Side-chain preferences of an antibody Fv directed against a fimbrial protein

The surface covered by this antibody Fv lies on a fimbrial protein from Enterobacterales. It comprises a strand carrying several acidic side chains, a loop rich in proline and aromatic residues, and parts of the neighbouring strands. All structures and binding effects described here are predicted by computation; none has been measured.

Target sequence: MSTNYVIQPLETVTVWDDAEPIIPTVSKSVIVTNNGETKLEVVNYWAPPSHVFYPDTTYWVEPNDTIIVQAPERSFYYYRVNVTNSDDTKVGAAIVEILD

Starting Fv: VH: QVQLVQSGAEVKKPGASVKVSCKGSGYTFTTYYMHWVRQAPGQRLEWIGEINPLKGKAKYNQKFKGRVTLTVDISASTAYMELSSLRSEDTAVYYCARGNTMEQGVLAIWGQGTLVTVSS VL: DVVMTQSPLSLPVTPGEPASISCRSSQSLEDEFGGLSLNWYLQKPGQSPQLLIYGASNRASGVPDRFSGSGSGTDFTLKISRVEAEDVGVYYCMQYNDGLGTFGQGTKVEIK

Binder residues carry the prefix H: (heavy chain) or L: (light chain), and target residues carry none. Numbering is sequential along each chain and follows no antibody scheme. In the starting model, CDR-H1 and CDR-H2 lie along target residues Glu11 to Glu20, while CDR-H3, CDR-L1 and CDR-L3 surround the segment from Tyr45 to Tyr54. Each variant is built on, and compared with, the best design up to that point, termed the baseline.

(1) Bearing the H:p.Leu54Met substitution, the binder is predicted to bind the target more strongly. Leucine at this CDR-H2 position rests against Thr14 alone, whereas methionine also reaches Val15 and Asp17, although H:Lys55 loses its packing against Asp17. The longer, unbranched side chain probably follows the strand more closely. This variant becomes the baseline.

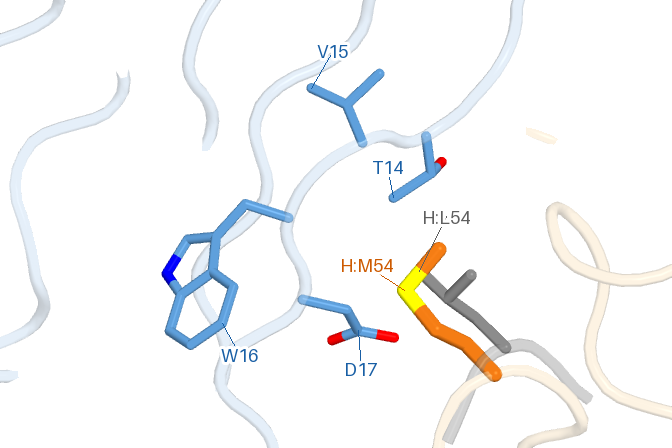
H:p.Leu54Met beside Thr14, Val15, Trp16 and Asp17, with the old side chain in gray, the new one in orange and target residues in blue. Here and below, any dashes link polar atoms that lie close in one sampled model; the discussion ignores those that don't recur across predictions.

(2) When L:p.Asp98Trp is modelled, the complex is destabilized. In CDR-L3, tryptophan keeps the packing and backbone hydrogen bond that aspartate makes with Pro49, and adds contact with Tyr77. However, H:Gln104 loses its backbone hydrogen bond to His51, and L:Tyr96 and L:Asn97 draw away from Ser50 and Pro49, respectively. The bulky indole appears to gain its contact at its neighbours' expense, and the baseline stands.

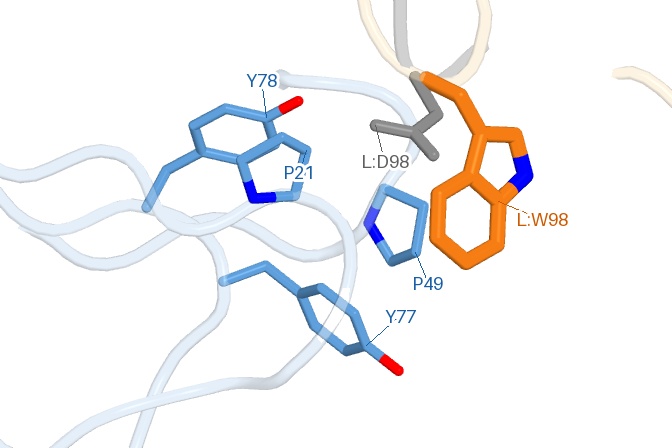
L:p.Asp98Trp with target residues Pro21, Pro49, Tyr77 and Tyr78.

(3) The predicted outcome of H:p.Lys55Arg for engagement of the target is an improvement. Both side chains hydrogen-bond from CDR-H2 to the backbone of Asp17, but arginine also lies against that residue and forms a salt bridge with Asp18. Its broad guanidinium group plausibly suits this acidic stretch, and the change is carried forward.

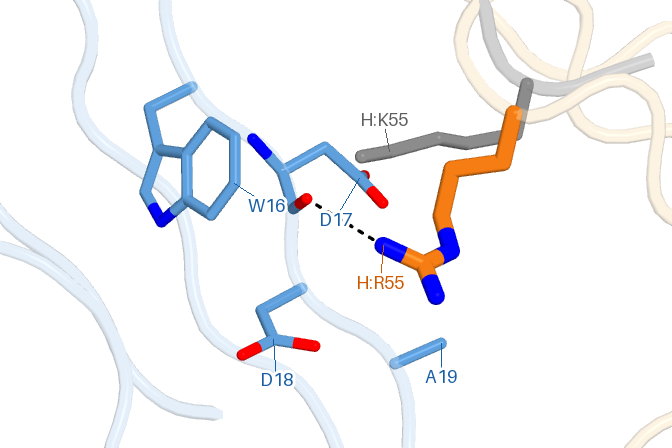
H:p.Lys55Arg beside the target strand from Trp16 to Ala19.

(4) The variant assessed here is L:p.Ser37Met/L:p.Asp98Glu, and its computed binding is far weaker than that of the baseline. In CDR-L1, methionine packs against Ser50, which serine only grazes, while glutamate preserves the contacts with Pro49. The backbone hydrogen bond between H:Gln104 and His51 is again lost. Two longer side chains may crowd the target loop, although their effects cannot be separated. Neither is kept.

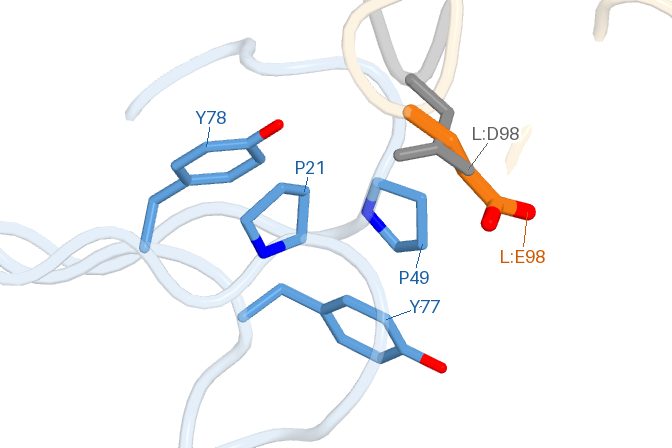
L:p.Asp98Glu among target residues Pro21, Pro49, Tyr77 and Tyr78.

(5) For the H:p.Glu103Val/L:p.Gly35Phe variant, the expected affinity declines sharply. Valine in CDR-H3 contacts Val52 just as glutamate does. Phenylalanine in CDR-L1 also reaches Val52, but lacks the backbone hydrogen bond that glycine makes to Tyr54. Glycine may permit a loop conformation that phenylalanine cannot adopt, though the heavy-chain change could also contribute. The pair is set aside.

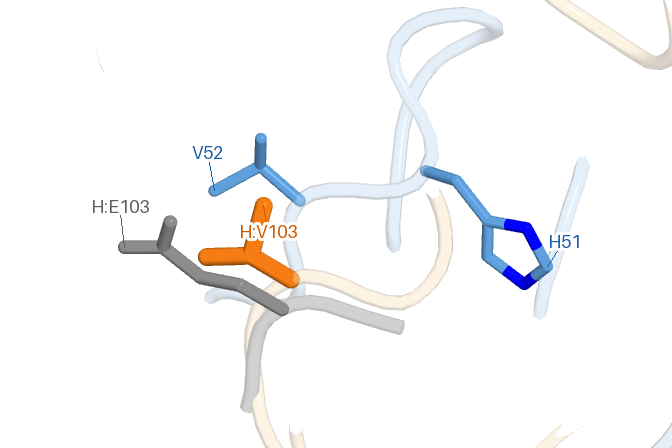
H:p.Glu103Val next to target residues His51 and Val52.

(6) Predicted affinity for the L:p.Tyr96Met variant goes down. The CDR-L3 tyrosine lies against His51, whereas methionine leaves it and only brushes Pro49 and Ser50. A flexible chain seems a poor substitute for a flat ring against the imidazole, so the baseline keeps tyrosine.

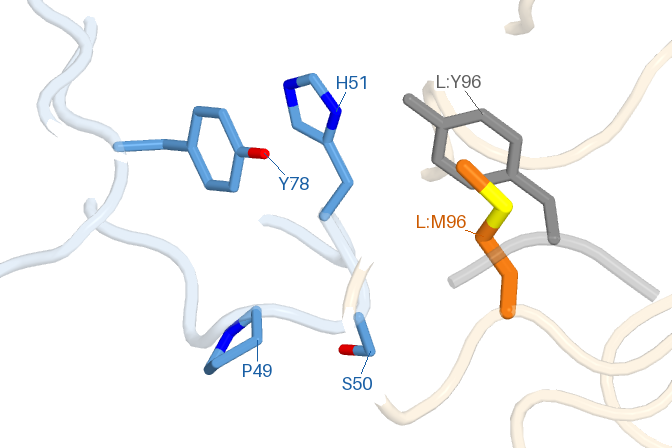
L:p.Tyr96Met with target residues Pro49, Ser50, His51 and Tyr78.

(7) Bearing H:p.Thr30Tyr, the binder is expected to bind much less strongly. Threonine at this CDR-H1 position makes marginal contact with Arg80, and tyrosine makes similarly slight contact with Tyr5, Val13 and Thr14. Meanwhile, H:Thr31 loses its packing against Val13 and Thr14. The ring apparently displaces its neighbour without finding a seat of its own, and it is not retained.

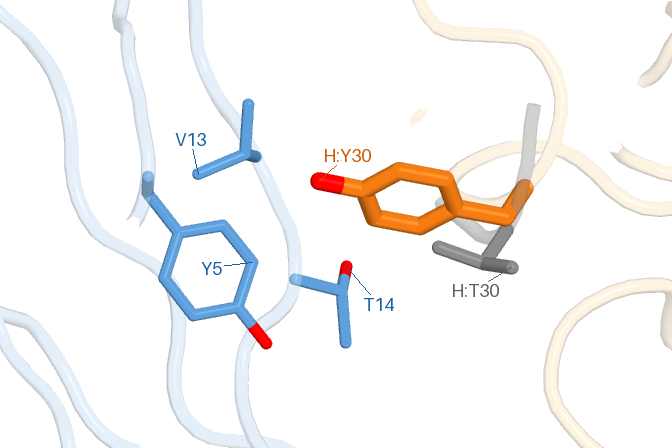
H:p.Thr30Tyr near target residues Tyr5, Val13 and Thr14.

(8) When H:p.Tyr27Lys/H:p.Thr31His is modelled, the complex is greatly destabilized. Lysine forms a salt bridge with Glu11, which tyrosine scarcely reaches, and histidine reproduces the contacts of threonine with Val13, Thr14 and Arg80. Between them in CDR-H1, however, H:Thr28 loses its hydrogen bonding to Glu11 and its packing against Val13. That loss may outweigh the exposed ion pair, but cannot be assigned to either change alone. The baseline is unchanged.

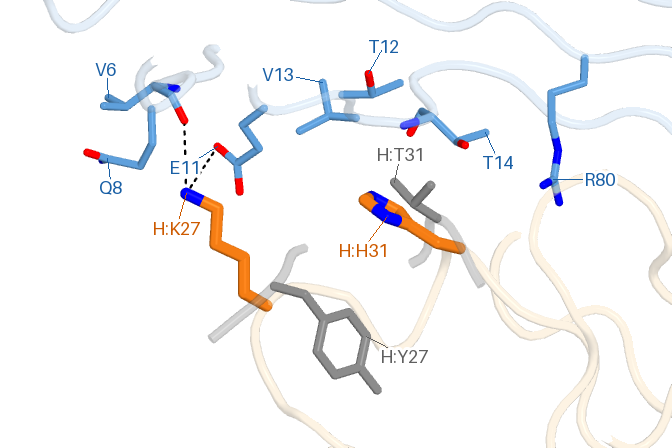
H:p.Tyr27Lys/H:p.Thr31His with the target strand from Glu11 to Thr14 and with Arg80.

(9) The computed outcome of L:p.Asp31Glu is a loss of binding strength. Aspartate in CDR-L1 hydrogen-bonds to both Ser50 and Tyr54. Glutamate still packs against Pro48 and Ser50 and adds a bond to the Ser50 backbone, but releases Tyr54. The extra methylene probably carries the carboxylate beyond the point where it can bridge the two hydroxyls. Aspartate stays.

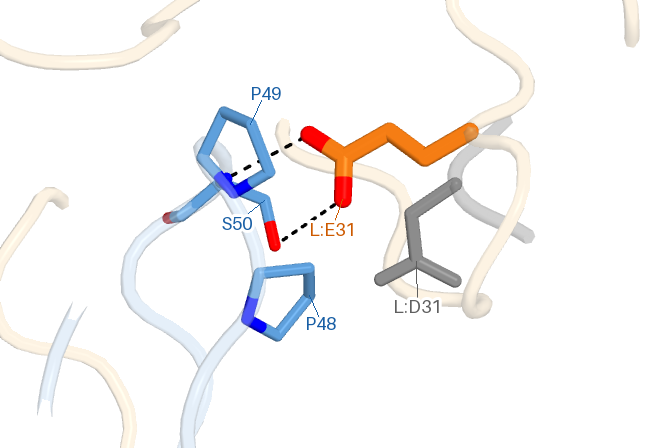
L:p.Asp31Glu beside Pro48, Pro49 and Ser50, with the old binder superimposed on the new pose.

(10) The variant considered next is H:p.Thr28Leu, whose predicted binding is far weaker than that of the baseline. Leucine touches Glu11 and Val13, but the side-chain and backbone hydrogen bonds from this CDR-H1 position to Glu11 disappear. Hydrocarbon contact presumably cannot compensate a carboxylate for the loss of a hydroxyl partner, and the change is dropped.

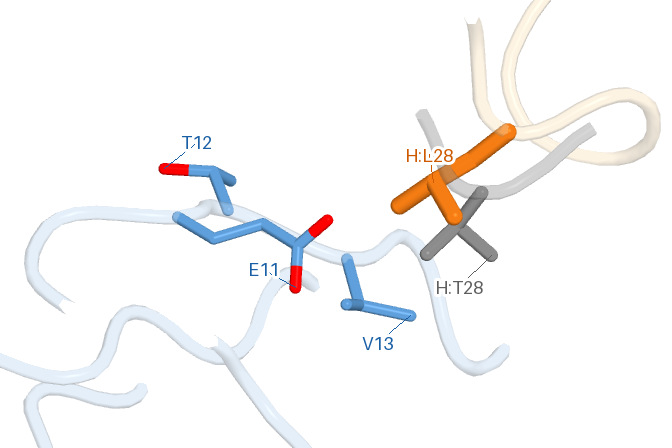
H:p.Thr28Leu with target residues Glu11, Thr12 and Val13.

(11) For H:p.Thr31Trp/H:p.Gln104Tyr, the modelled affinity declines steeply. In the baseline, H:Thr31 fits against Val13 and Thr14 and hydrogen-bonds to Thr14 and Arg80, while H:Gln104 in CDR-H3 pairs its backbone with that of His51. The variant cannot be placed reliably on the target, so its contacts are unknown and crowding by either ring remains a conjecture. Neither change is adopted.

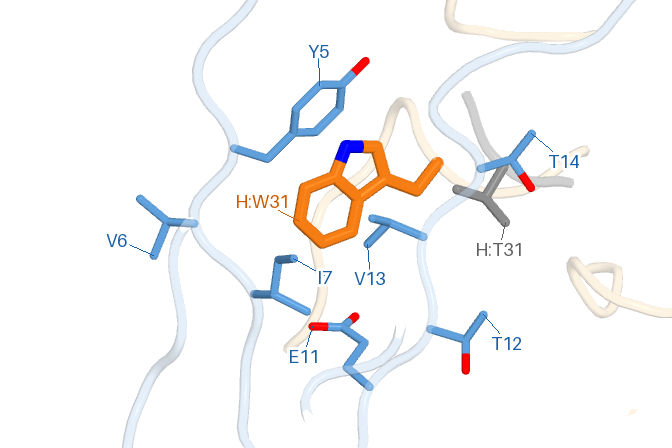
H:p.Thr31Trp with target residues Tyr5 to Ile7 and Glu11 to Thr14.

(12) Predicted affinity for the L:p.Tyr96Ala variant falls. Like methionine, alanine gives up His51 and makes only glancing contact with Pro49 and Ser50. New contacts from H:Tyr33 and H:Glu50 to Tyr78 do not make up the difference. That both a long and a short replacement fare worse suggests that the ring itself matters, and tyrosine remains.

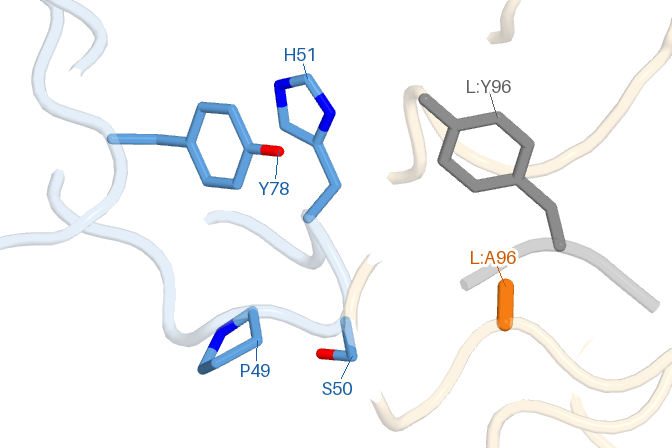
L:p.Tyr96Ala with target residues Pro49, Ser50, His51 and Tyr78.

(13) Bearing H:p.Met102Leu, the binder is computed to hold the target more tightly. Leucine in CDR-H3 preserves the packing against Tyr45 and the backbone hydrogen bond with Phe53, and now packs against Phe53 as well. With no contact altered elsewhere, the likely explanation is a closer fit of the branched side chain to these two aromatic residues. The change enters the baseline.

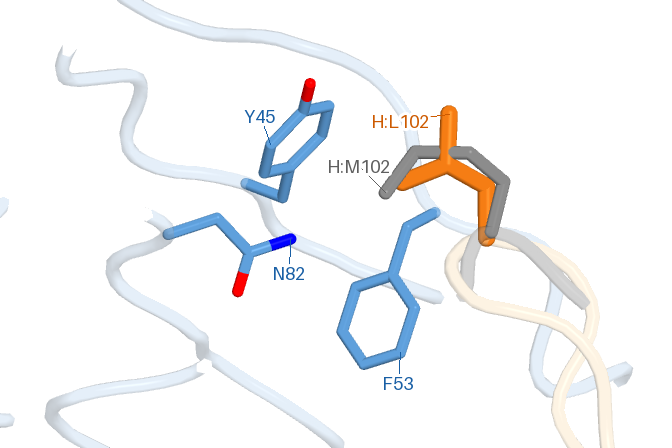
H:p.Met102Leu among target residues Tyr45, Phe53 and Asn82.

(14) When H:p.Thr31Arg is modelled, the complex is severely destabilized. No dependable binding geometry emerges, so the contacts cannot explain the result. Arginine may be too long for the place threonine occupies against Val13 and Thr14, and it would bring positive charge near Arg80. Size is the reading that also fits the histidine and tryptophan variants, although only this variant isolates the position. Threonine is retained.

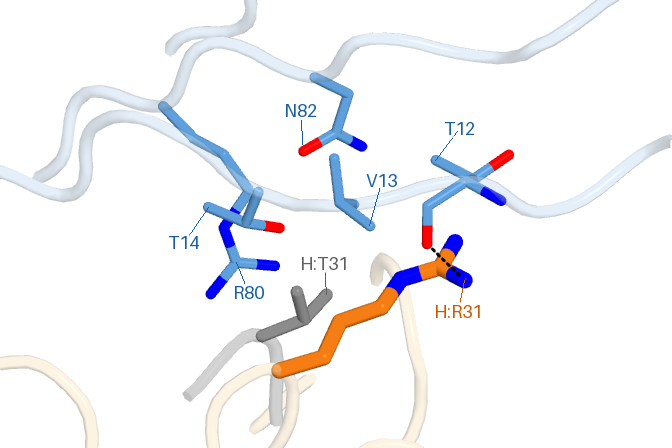
H:p.Thr31Arg with target residues Thr12, Val13, Thr14, Arg80 and Asn82.

(15) The expected outcome of H:p.Thr101Leu/L:p.Ser37Pro is improved engagement of the target. Leucine in CDR-H3 contacts Thr12 as threonine does, and proline in CDR-L1 settles against Ser50, which serine hardly meets. Elsewhere, H:Lys59 gains a hydrogen bond to Tyr78 and H:Met54 renews its contact with Val15. Leucine offers more nonpolar surface and proline may stiffen its loop, but neither can be credited alone. Contact with Ser50 is no guarantee in itself, since methionine also makes it in variant 4. Both changes are kept.

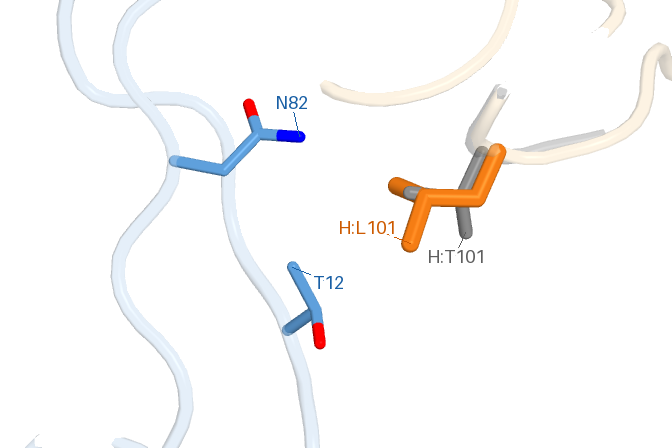
H:p.Thr101Leu beside target residues Thr12 and Asn82.

The best design overall is therefore variant 15, which carries H:p.Leu54Met/H:p.Lys55Arg/H:p.Thr101Leu/H:p.Met102Leu/L:p.Ser37Pro. Its interface is modelled with confidence, and its predicted binding is far stronger than that of the starting Fv.

Final Fv: VH: QVQLVQSGAEVKKPGASVKVSCKGSGYTFTTYYMHWVRQAPGQRLEWIGEINPMRGKAKYNQKFKGRVTLTVDISASTAYMELSSLRSEDTAVYYCARGNLLEQGVLAIWGQGTLVTVSS VL: DVVMTQSPLSLPVTPGEPASISCRSSQSLEDEFGGLPLNWYLQKPGQSPQLLIYGASNRASGVPDRFSGSGSGTDFTLKISRVEAEDVGVYYCMQYNDGLGTFGQGTKVEIK

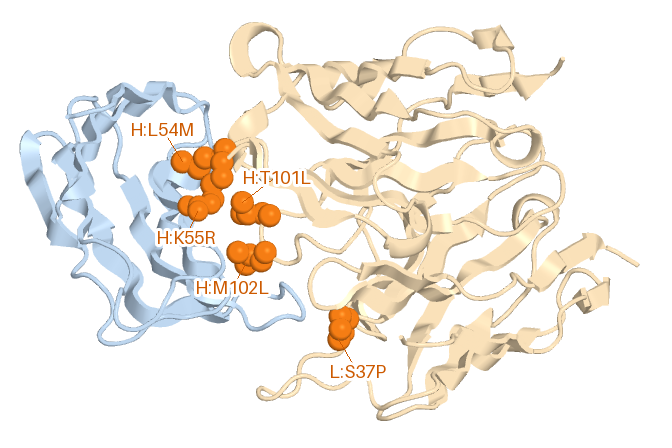
The final complex, with the target in pale blue, the binder in pale orange and the side chains that differ from the start as orange spheres.

Along the strand from Glu11 to Thr14, the predictions favor small hydrogen-bonding side chains, namely H:Thr28 and H:Thr31, with no added bulk at H:Thr30. Farther along they favor reach: a flexible H:Met54 across Thr14, Val15 and Asp17, and the basic H:Arg55 against Asp17, although its salt bridge with Asp18 is absent from the final model. Around the target loop, they favor the branched, hydrophobic H:Leu102 against Tyr45 and Phe53, the aromatic L:Tyr96 against His51, and the short carboxylate of L:Asp31 between Ser50 and Tyr54. H:Leu101 and L:Pro37 are supported only as a pair.

The predictions disfavor large replacements for the CDR-H1 threonines, longer side chains at L:Asp98, and changes that cost the backbone hydrogen bonds from H:Gln104 to His51 or from L:Gly35 to Tyr54. On this surface, they favor modest changes that add packing while leaving the existing hydrogen bonds in place.